# Tuning a minibinder against a Streptomyces winged helix protein

The starting design is a 77-residue minibinder with three helices. It lays the second and third against its target, a winged helix-turn-helix domain-containing protein from an unclassified Streptomyces. All structures and binding effects here are computed, and none has been measured.

Target sequence: MAERAESAAPPESLTDPVQVDHGARTVHVAGRQLELPKLEFDLLAYFISRPLHVHARHQLIAALWPESAGSERTVDVHVARLRRRLGPQYRKVIATVVGVGYKYVPALAG

Starting binder: PPISPASKRRIRRAMRYTASRLRRARRRGAGEEDGEEEDEAIDLFFELAYDVADEVGDDNDELDEYIEREFLKYFNQ

The predicted pose of the binder on its target:
Amino acid sequence: MAERAESAAPPESLTDPVQVDHGARTVHVAGRQLELPKLEFDLLAYFISRPLHVHARHQLIAALWPESAGSERTVDVHVARLRRRLGPQYRKVIATVVGVGYKYVPALAG
Amino acid sequence: PPISPASKRRIRRAMRYTASRLRRARRRGAGEEDGEEEDEAIDLFFELAYDVADEVGDDNDELDEYIEREFLKYFNQ
Repeated sequence: MAERAESAAPPESLTDPVQVDHGARTVHVAGRQLELPKLEFDLLAYFISRPLHVHARHQLIAALWPESAGSERTVDVHVARLRRRLGPQYRKVIATVVGVGYKYVPALAG
Repeated sequence: PPISPASKRRIRRAMRYTASRLRRARRRGAGEEDGEEEDEAIDLFFELAYDVADEVGDDNDELDEYIEREFLKYFNQ
């Protein structure tokens, strides 16, 4: 991903409010640092690196719970926690695609 | 900080409302293997629950855990 390759080189796009530093494991939303538990951080990082791609719950389980400890309800709970942490202005960026799964849509940030 | 009884009541009401809508949709022949009705219900529950949290400014882990516990009671992991 270009941002990681150039470190802070490209300015954030005018509409992408979420910035993840994988090395530092830090997240900023609209410039404010957001503290996330390990799984919510990993989930957000997974979404951000794959914008606009729809992820089925089983795909998220395979990527984030490789030891098969997770269930689809586990995914639902962690998506909800992530949305809660993003707050009412930004939680819409994690969108539900009914019957399919979840995706990251940075343009939905309010 | 402890969760107010009013917040708990509103979250339980959100779950009852969501569950009733899901049961009604399933009787209309949506099929229990069809995930669309379930996805809509899950989304609706969390939207209603976090509207409660946002309104009262109750922004702590205990409220999130209560919401999740109520969710899981209905949907059974």

Binder F46, Y50 and F71 rest along a target helix, around V77 and A80. Acidic binder residues pair with the surrounding arginines: D39 with target R57, D43 with R83, and E68 with R81. Helix 2 also leans on V98 in a target loop.

Each step mutates the parent, the best binder so far.

## Step 1: N76D

Problem: Binder N76, in the tail, grazes target R73. What does a negative charge do here?

Solution: The ranking holds about level, and the parent stays. D76 rests against R73 but forms no salt bridge, which may explain the indifference.

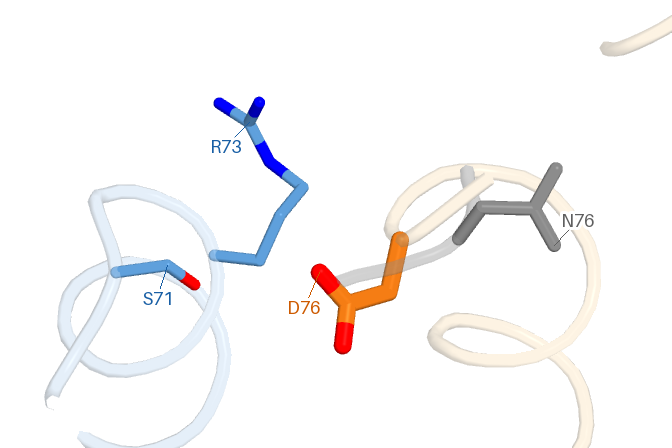
N76D near target S71 and R73, with the old side chain gray, the new one orange and target residues blue. The close-ups each come from a single predicted structure, whose polar contacts are dashed; the description keeps to bonds found in a majority of the models.

## Step 2: G35R+E40V+D58V

Problem: In binder helix 2, G35 has no steady contact and E40 leans on target V98. Loop residue D58 makes a backbone hydrogen bond with target R84. How does changing all three play out?

Solution: The design ranks better and becomes the parent. R35 forms a salt bridge with target E72 and touches G99, though it sits near the like charges of R57 and R73. V40 and V58 keep their predecessors' contacts. Binder F46 gains target V77 and D64 gains R81, while salt bridges to target R85 and R91 disappear. The new charge pair or a greasier neighbor for V98 could help, but no mutation can be credited alone.

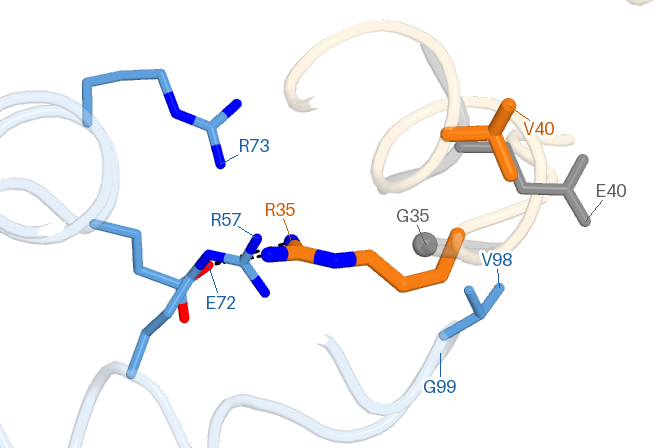
G35R and E40V with target R57, E72, R73, V98 and G99.

## Step 3: V56L

Problem: Binder V56, in helix 2, makes no lasting target contact. Does a longer side chain matter?

Solution: Computed binding hardly moves. Leucine finds no target partner either and is not kept.

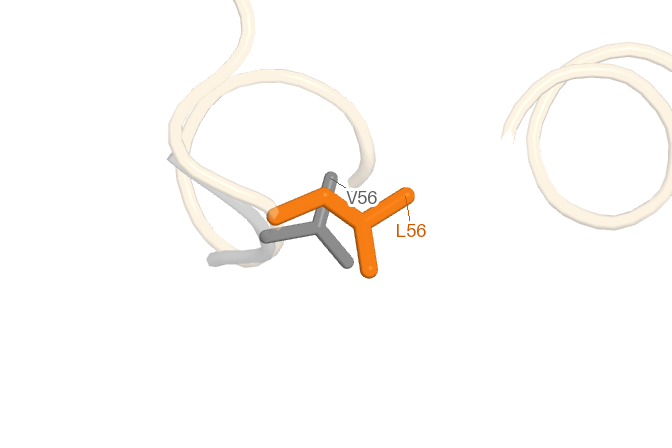
V56L, with no target residue close enough to draw.

## Step 4: F46L+Y50D+L72M

Problem: In binder helix 2, F46 covers target D76, V77 and A80, and Y50 lies on A80 and R84. In helix 3, L72 meets target R73. What follows from replacing them together?

Solution: The design ranks far worse and is dropped. L46 reaches only A80, D50 forms salt bridges with R84 and R91, and M72 still meets R73. The new charge pairs probably cannot repay the lost aromatic packing, though this step does not separate the mutations.

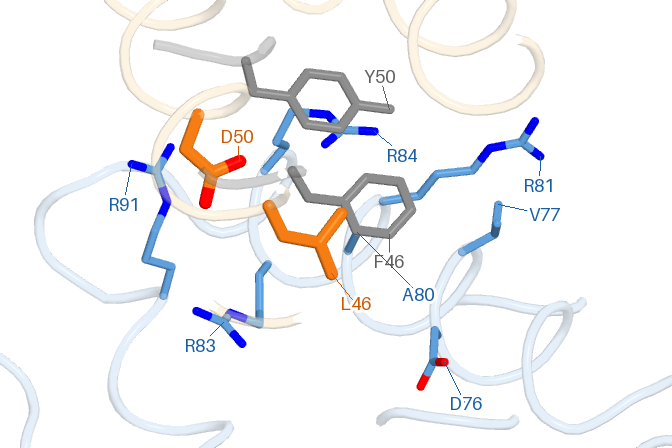
Y50D and F46L with target D76, V77, A80, R81, R83, R84 and R91.

## Step 5: A30G

Problem: Binder A30 sits in a loop, off the interface. What does flexible glycine change?

Solution: The prediction is about even, so alanine stays. G30 also makes no steady target contact.

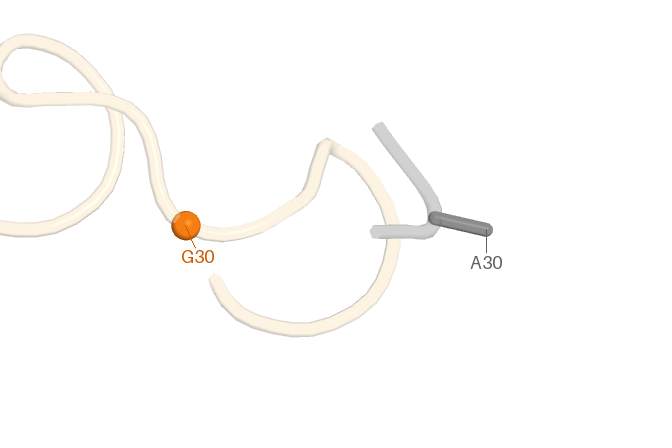
A30G, with the old binder overlaid on the new pose and no target residue in drawing range.

## Step 6: T18P

Problem: Binder T18, in helix 1, has no regular target partner. How does proline fare?

Solution: It comes out ahead in the prediction and joins the parent. P18 stays off the target, while binder Y50 gains a backbone hydrogen bond with target R84 and binder E38 loses its salt bridge to R73. Proline tends to bend or break helices and might shift the fold, but the contacts do not establish a cause.

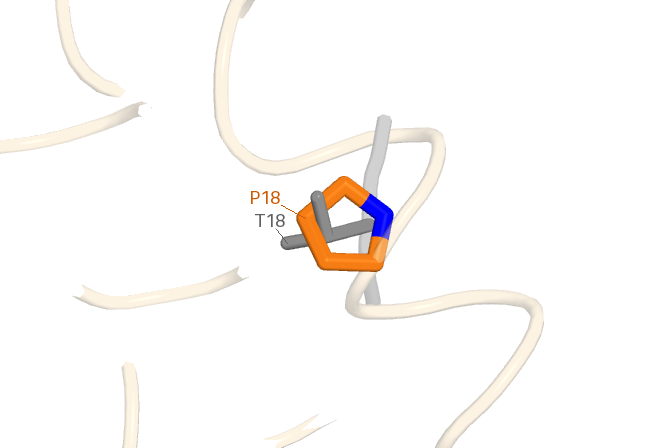
T18P, with no target residue near enough to show.

## Step 7: N76D

Problem: In this parent, binder N76 has no steady target contact. What does aspartate do now?

Solution: The rank is essentially unchanged, and N76 stays. D76 finds no partner on the target.

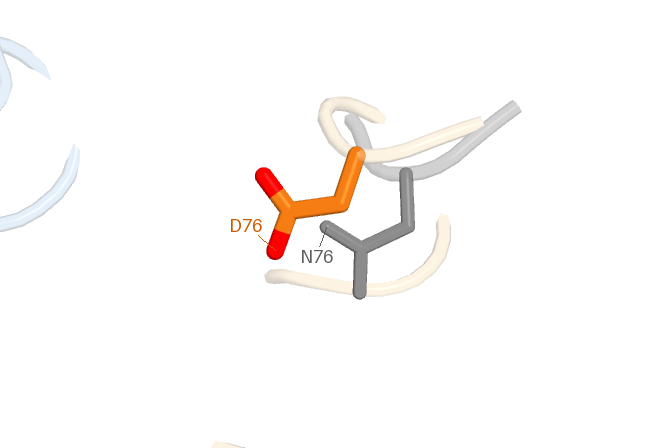
N76D, with no target residue within drawing distance.

## Step 8: L63Y

Problem: Binder L63, in helix 3, brushes target R84. How does an aromatic ring compare?

Solution: Tyrosine is disfavored by the calculation and discarded. Y63 makes no steady target contact, and binder Y50 loses its backbone hydrogen bond with R84. That bond also vanishes in step 7 at no cost, so a poor fit for the bulky ring seems likelier.

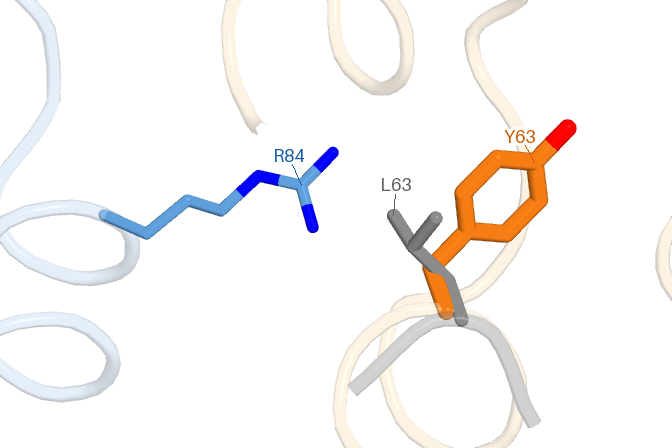
L63Y beside target R84.

## Step 9: P5R+E36R+D54E

Problem: Binder P5, in helix 1, is off the interface. In helix 2, E36 leans on target V98 and D54 pairs with target R84. What is the net effect of changing them?

Solution: Computed binding stays level, and the parent stands. R5 is off the target, while R36 touches V98 and hydrogen-bonds to its backbone. E54 lets go of R84, but binder D64 picks up a salt bridge there, perhaps compensating.

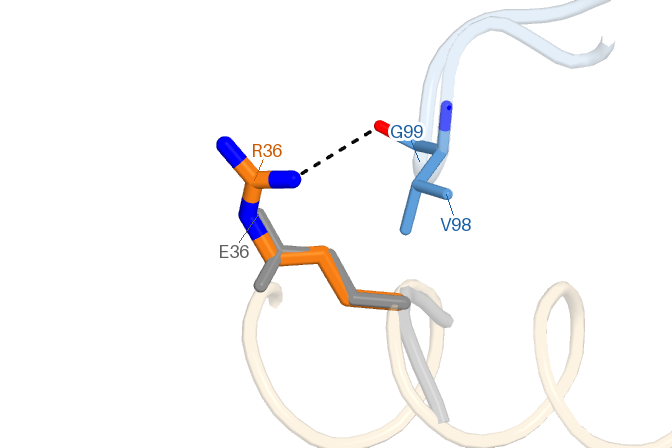
E36R with target V98 and G99.

## Step 10: E36R+E65R+N76D

Problem: Binder E36 touches target V98, E65 in helix 3 skims target R81, and N76 has no steady partner. Does rearranging their charges register?

Solution: The calculation has no real preference, so none is kept. R36 again bonds to the V98 backbone, R65 still skims R81, and D76 remains unpaired. These charges may be too peripheral to matter.

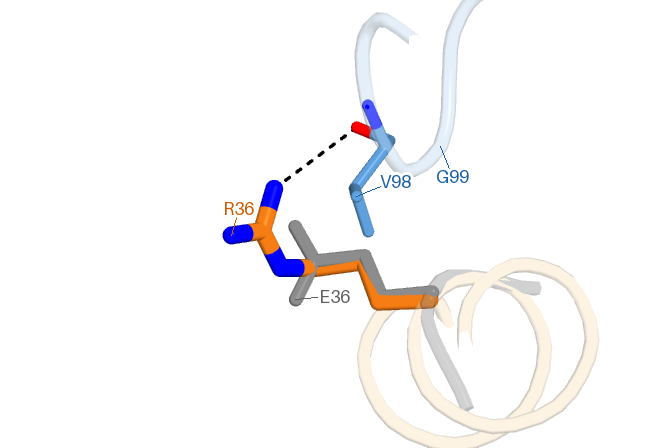
E36R next to target V98 and G99.

## Step 11: R35K+V58I+L63I

Problem: Binder R35 now only grazes target E72. Binder V58 makes a backbone hydrogen bond with target R84, which L63 brushes. What do conservative swaps bring?

Solution: The design ranks alongside the parent, which stays. K35 grazes target G99, and both isoleucines preserve the old contacts, plausibly because their chemistry changes so little.

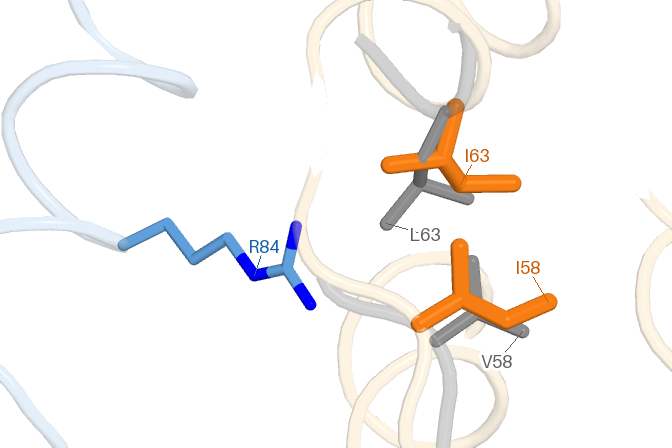
V58I and L63I with target R84.

## Step 12: E36R

Problem: Binder E36 rests on target V98. What does reversing this charge do alone?

Solution: Expected binding is much the same, and E36 remains. R36 also rests on V98, suggesting that this contact depends little on charge.

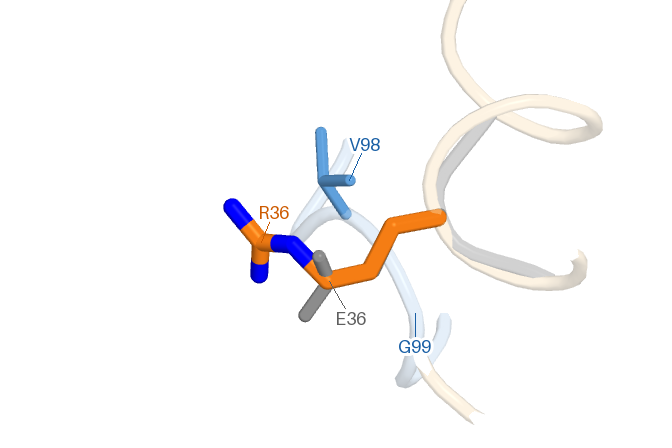
E36R alongside target V98 and G99.

## Step 13: R24A

Problem: Binder R24, in helix 1, lacks a steady target contact. Does trimming it matter?

Solution: The prediction barely shifts, likely because A24 is also off the interface. The parent is retained.

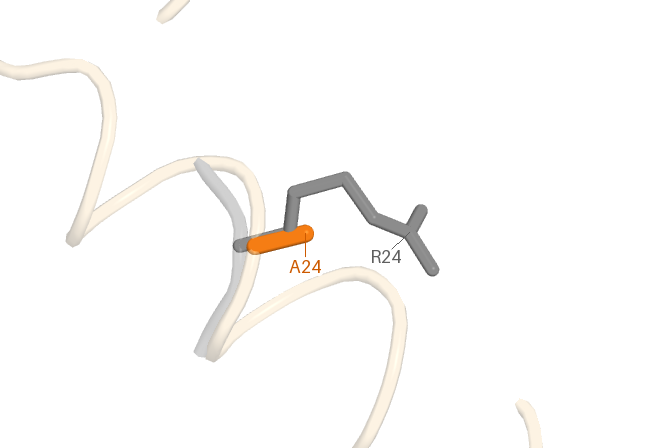
R24A, with no target residue close enough to appear.

## Step 14: D43Q+Y50E+E65K

Problem: Binder D43, in helix 2, forms a salt bridge with target R83 and a hydrogen bond with T96. Binder Y50 lies against target R84 with a backbone hydrogen bond, and E65 skims target R81. How does this trio of mutations fare?

Solution: Computed binding goes down sharply, and the design is rejected. Q43 only grazes target T96 and V98, and K65 has no steady contact. E50 touches R84 and pairs with target R91, while binder F46 slips off V77. Losing the D43 pairing, the Y50 ring or both is the likely cost. As in step 4, an acid at position 50 accompanies a large drop, but it is never tested alone.

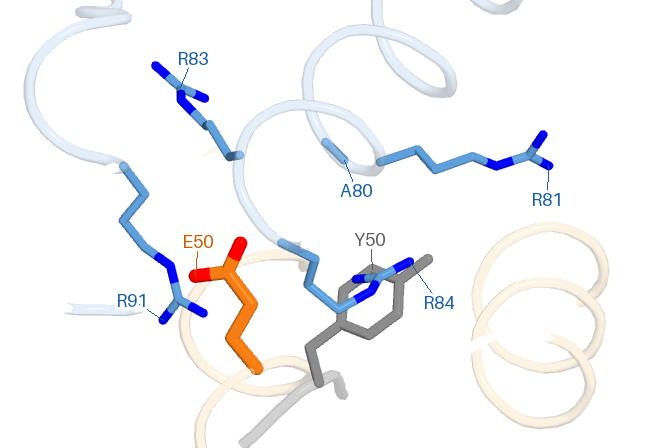
Y50E with target A80, R81, R83, R84 and R91.

## Step 15: D59I

Problem: Binder D59, in the loop between helices 2 and 3, forms a salt bridge with target R84. What happens with a hydrophobic replacement?

Solution: The variant is expected to be a weaker binder, so D59 stays. I59 merely brushes R84, and the missing charge pair is the likely reason.

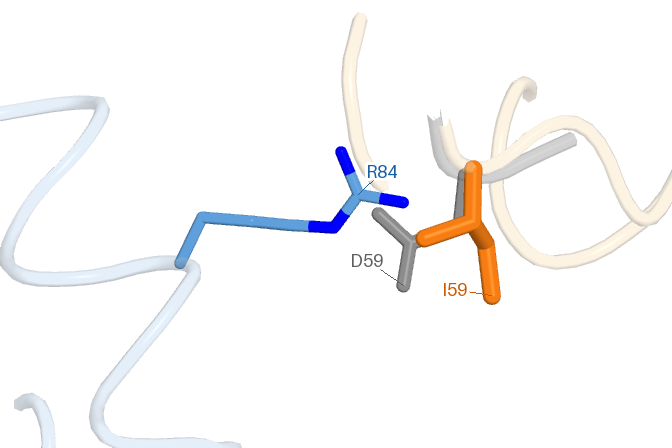
D59I beside target R84.

## Step 16: F46L

Problem: Binder F46 covers target D76, V77 and A80. How does leucine do on its own?

Solution: It ranks about even and is not adopted. L46 keeps D76 and A80, while binder E47 and D51 gain salt bridges to target R91. Leucine is tolerated in this parent, which hints that step 4's drop comes from Y50D or from the combination.

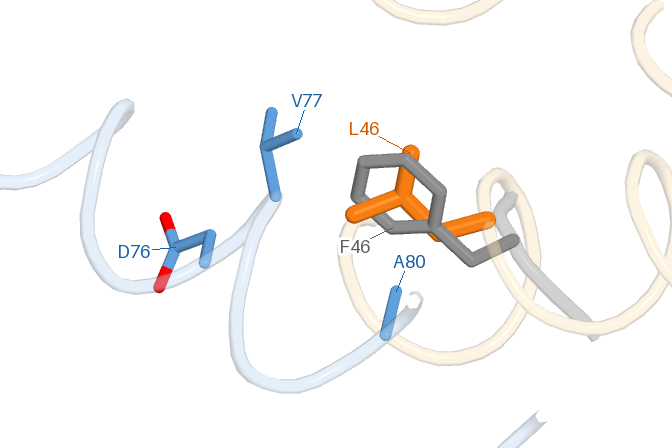
F46L with target D76, V77 and A80.

## Step 17: E62A

Problem: Binder E62, in helix 3, has no stable target partner. Does removing its charge count?

Solution: Predicted binding is about unchanged, and the parent stays. A62 makes no steady target contact either.

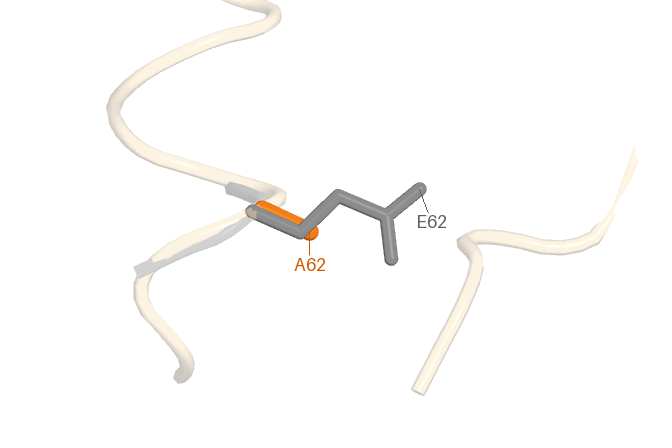
E62A, with no target residue near enough to draw.

## The final design

The best design comes from step 6. It carries T18P+G35R+E40V+D58V, ranks better than the start and has a confidently predicted interface.

Final binder: PPISPASKRRIRRAMRYPASRLRRARRRGAGEEDREEEDVAIDLFFELAYDVADEVGVDNDELDEYIEREFLKYFNQ

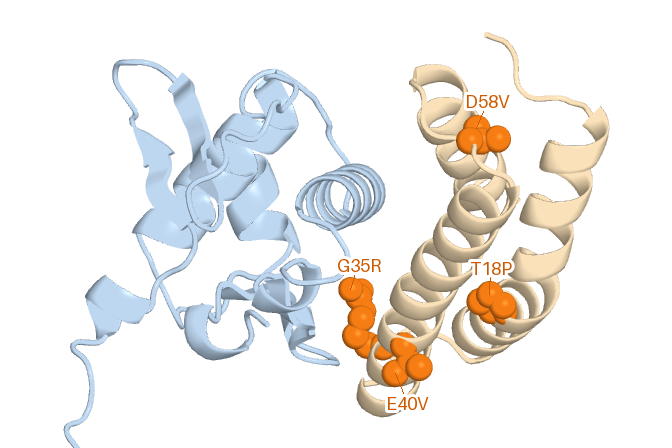
The final complex, with the target pale blue, the binder pale orange and side chains that differ from the start as orange spheres.

## What this target wants

The predictions favor a hydrophobic patch bordered by acids. Binder F46 and F71 cover the target helix around D76 and V77, L72 and F75 lie on target R73, and Y50 lies on R84. Position 46 accepts phenylalanine or leucine, while position 50 seems best left as tyrosine.

Around that patch, binder D39, D43 and E68 pair with target R57, R83 and R81, and D54 and D59 both pair with R84. The case for an acid is clearest at position 59, where it is tested alone. Beside target V98, position 36 takes either charge. The favored R35, V40 and V58 are supported only as a set, and the gain from P18 remains unexplained.

The predictions argue against tyrosine at 63, isoleucine at 59, and combinations that trade Y50 for an acid, including one that also removes D43. Even on this arginine-rich surface, they favor keeping existing packing and charge pairs over exchanging them for new salt bridges.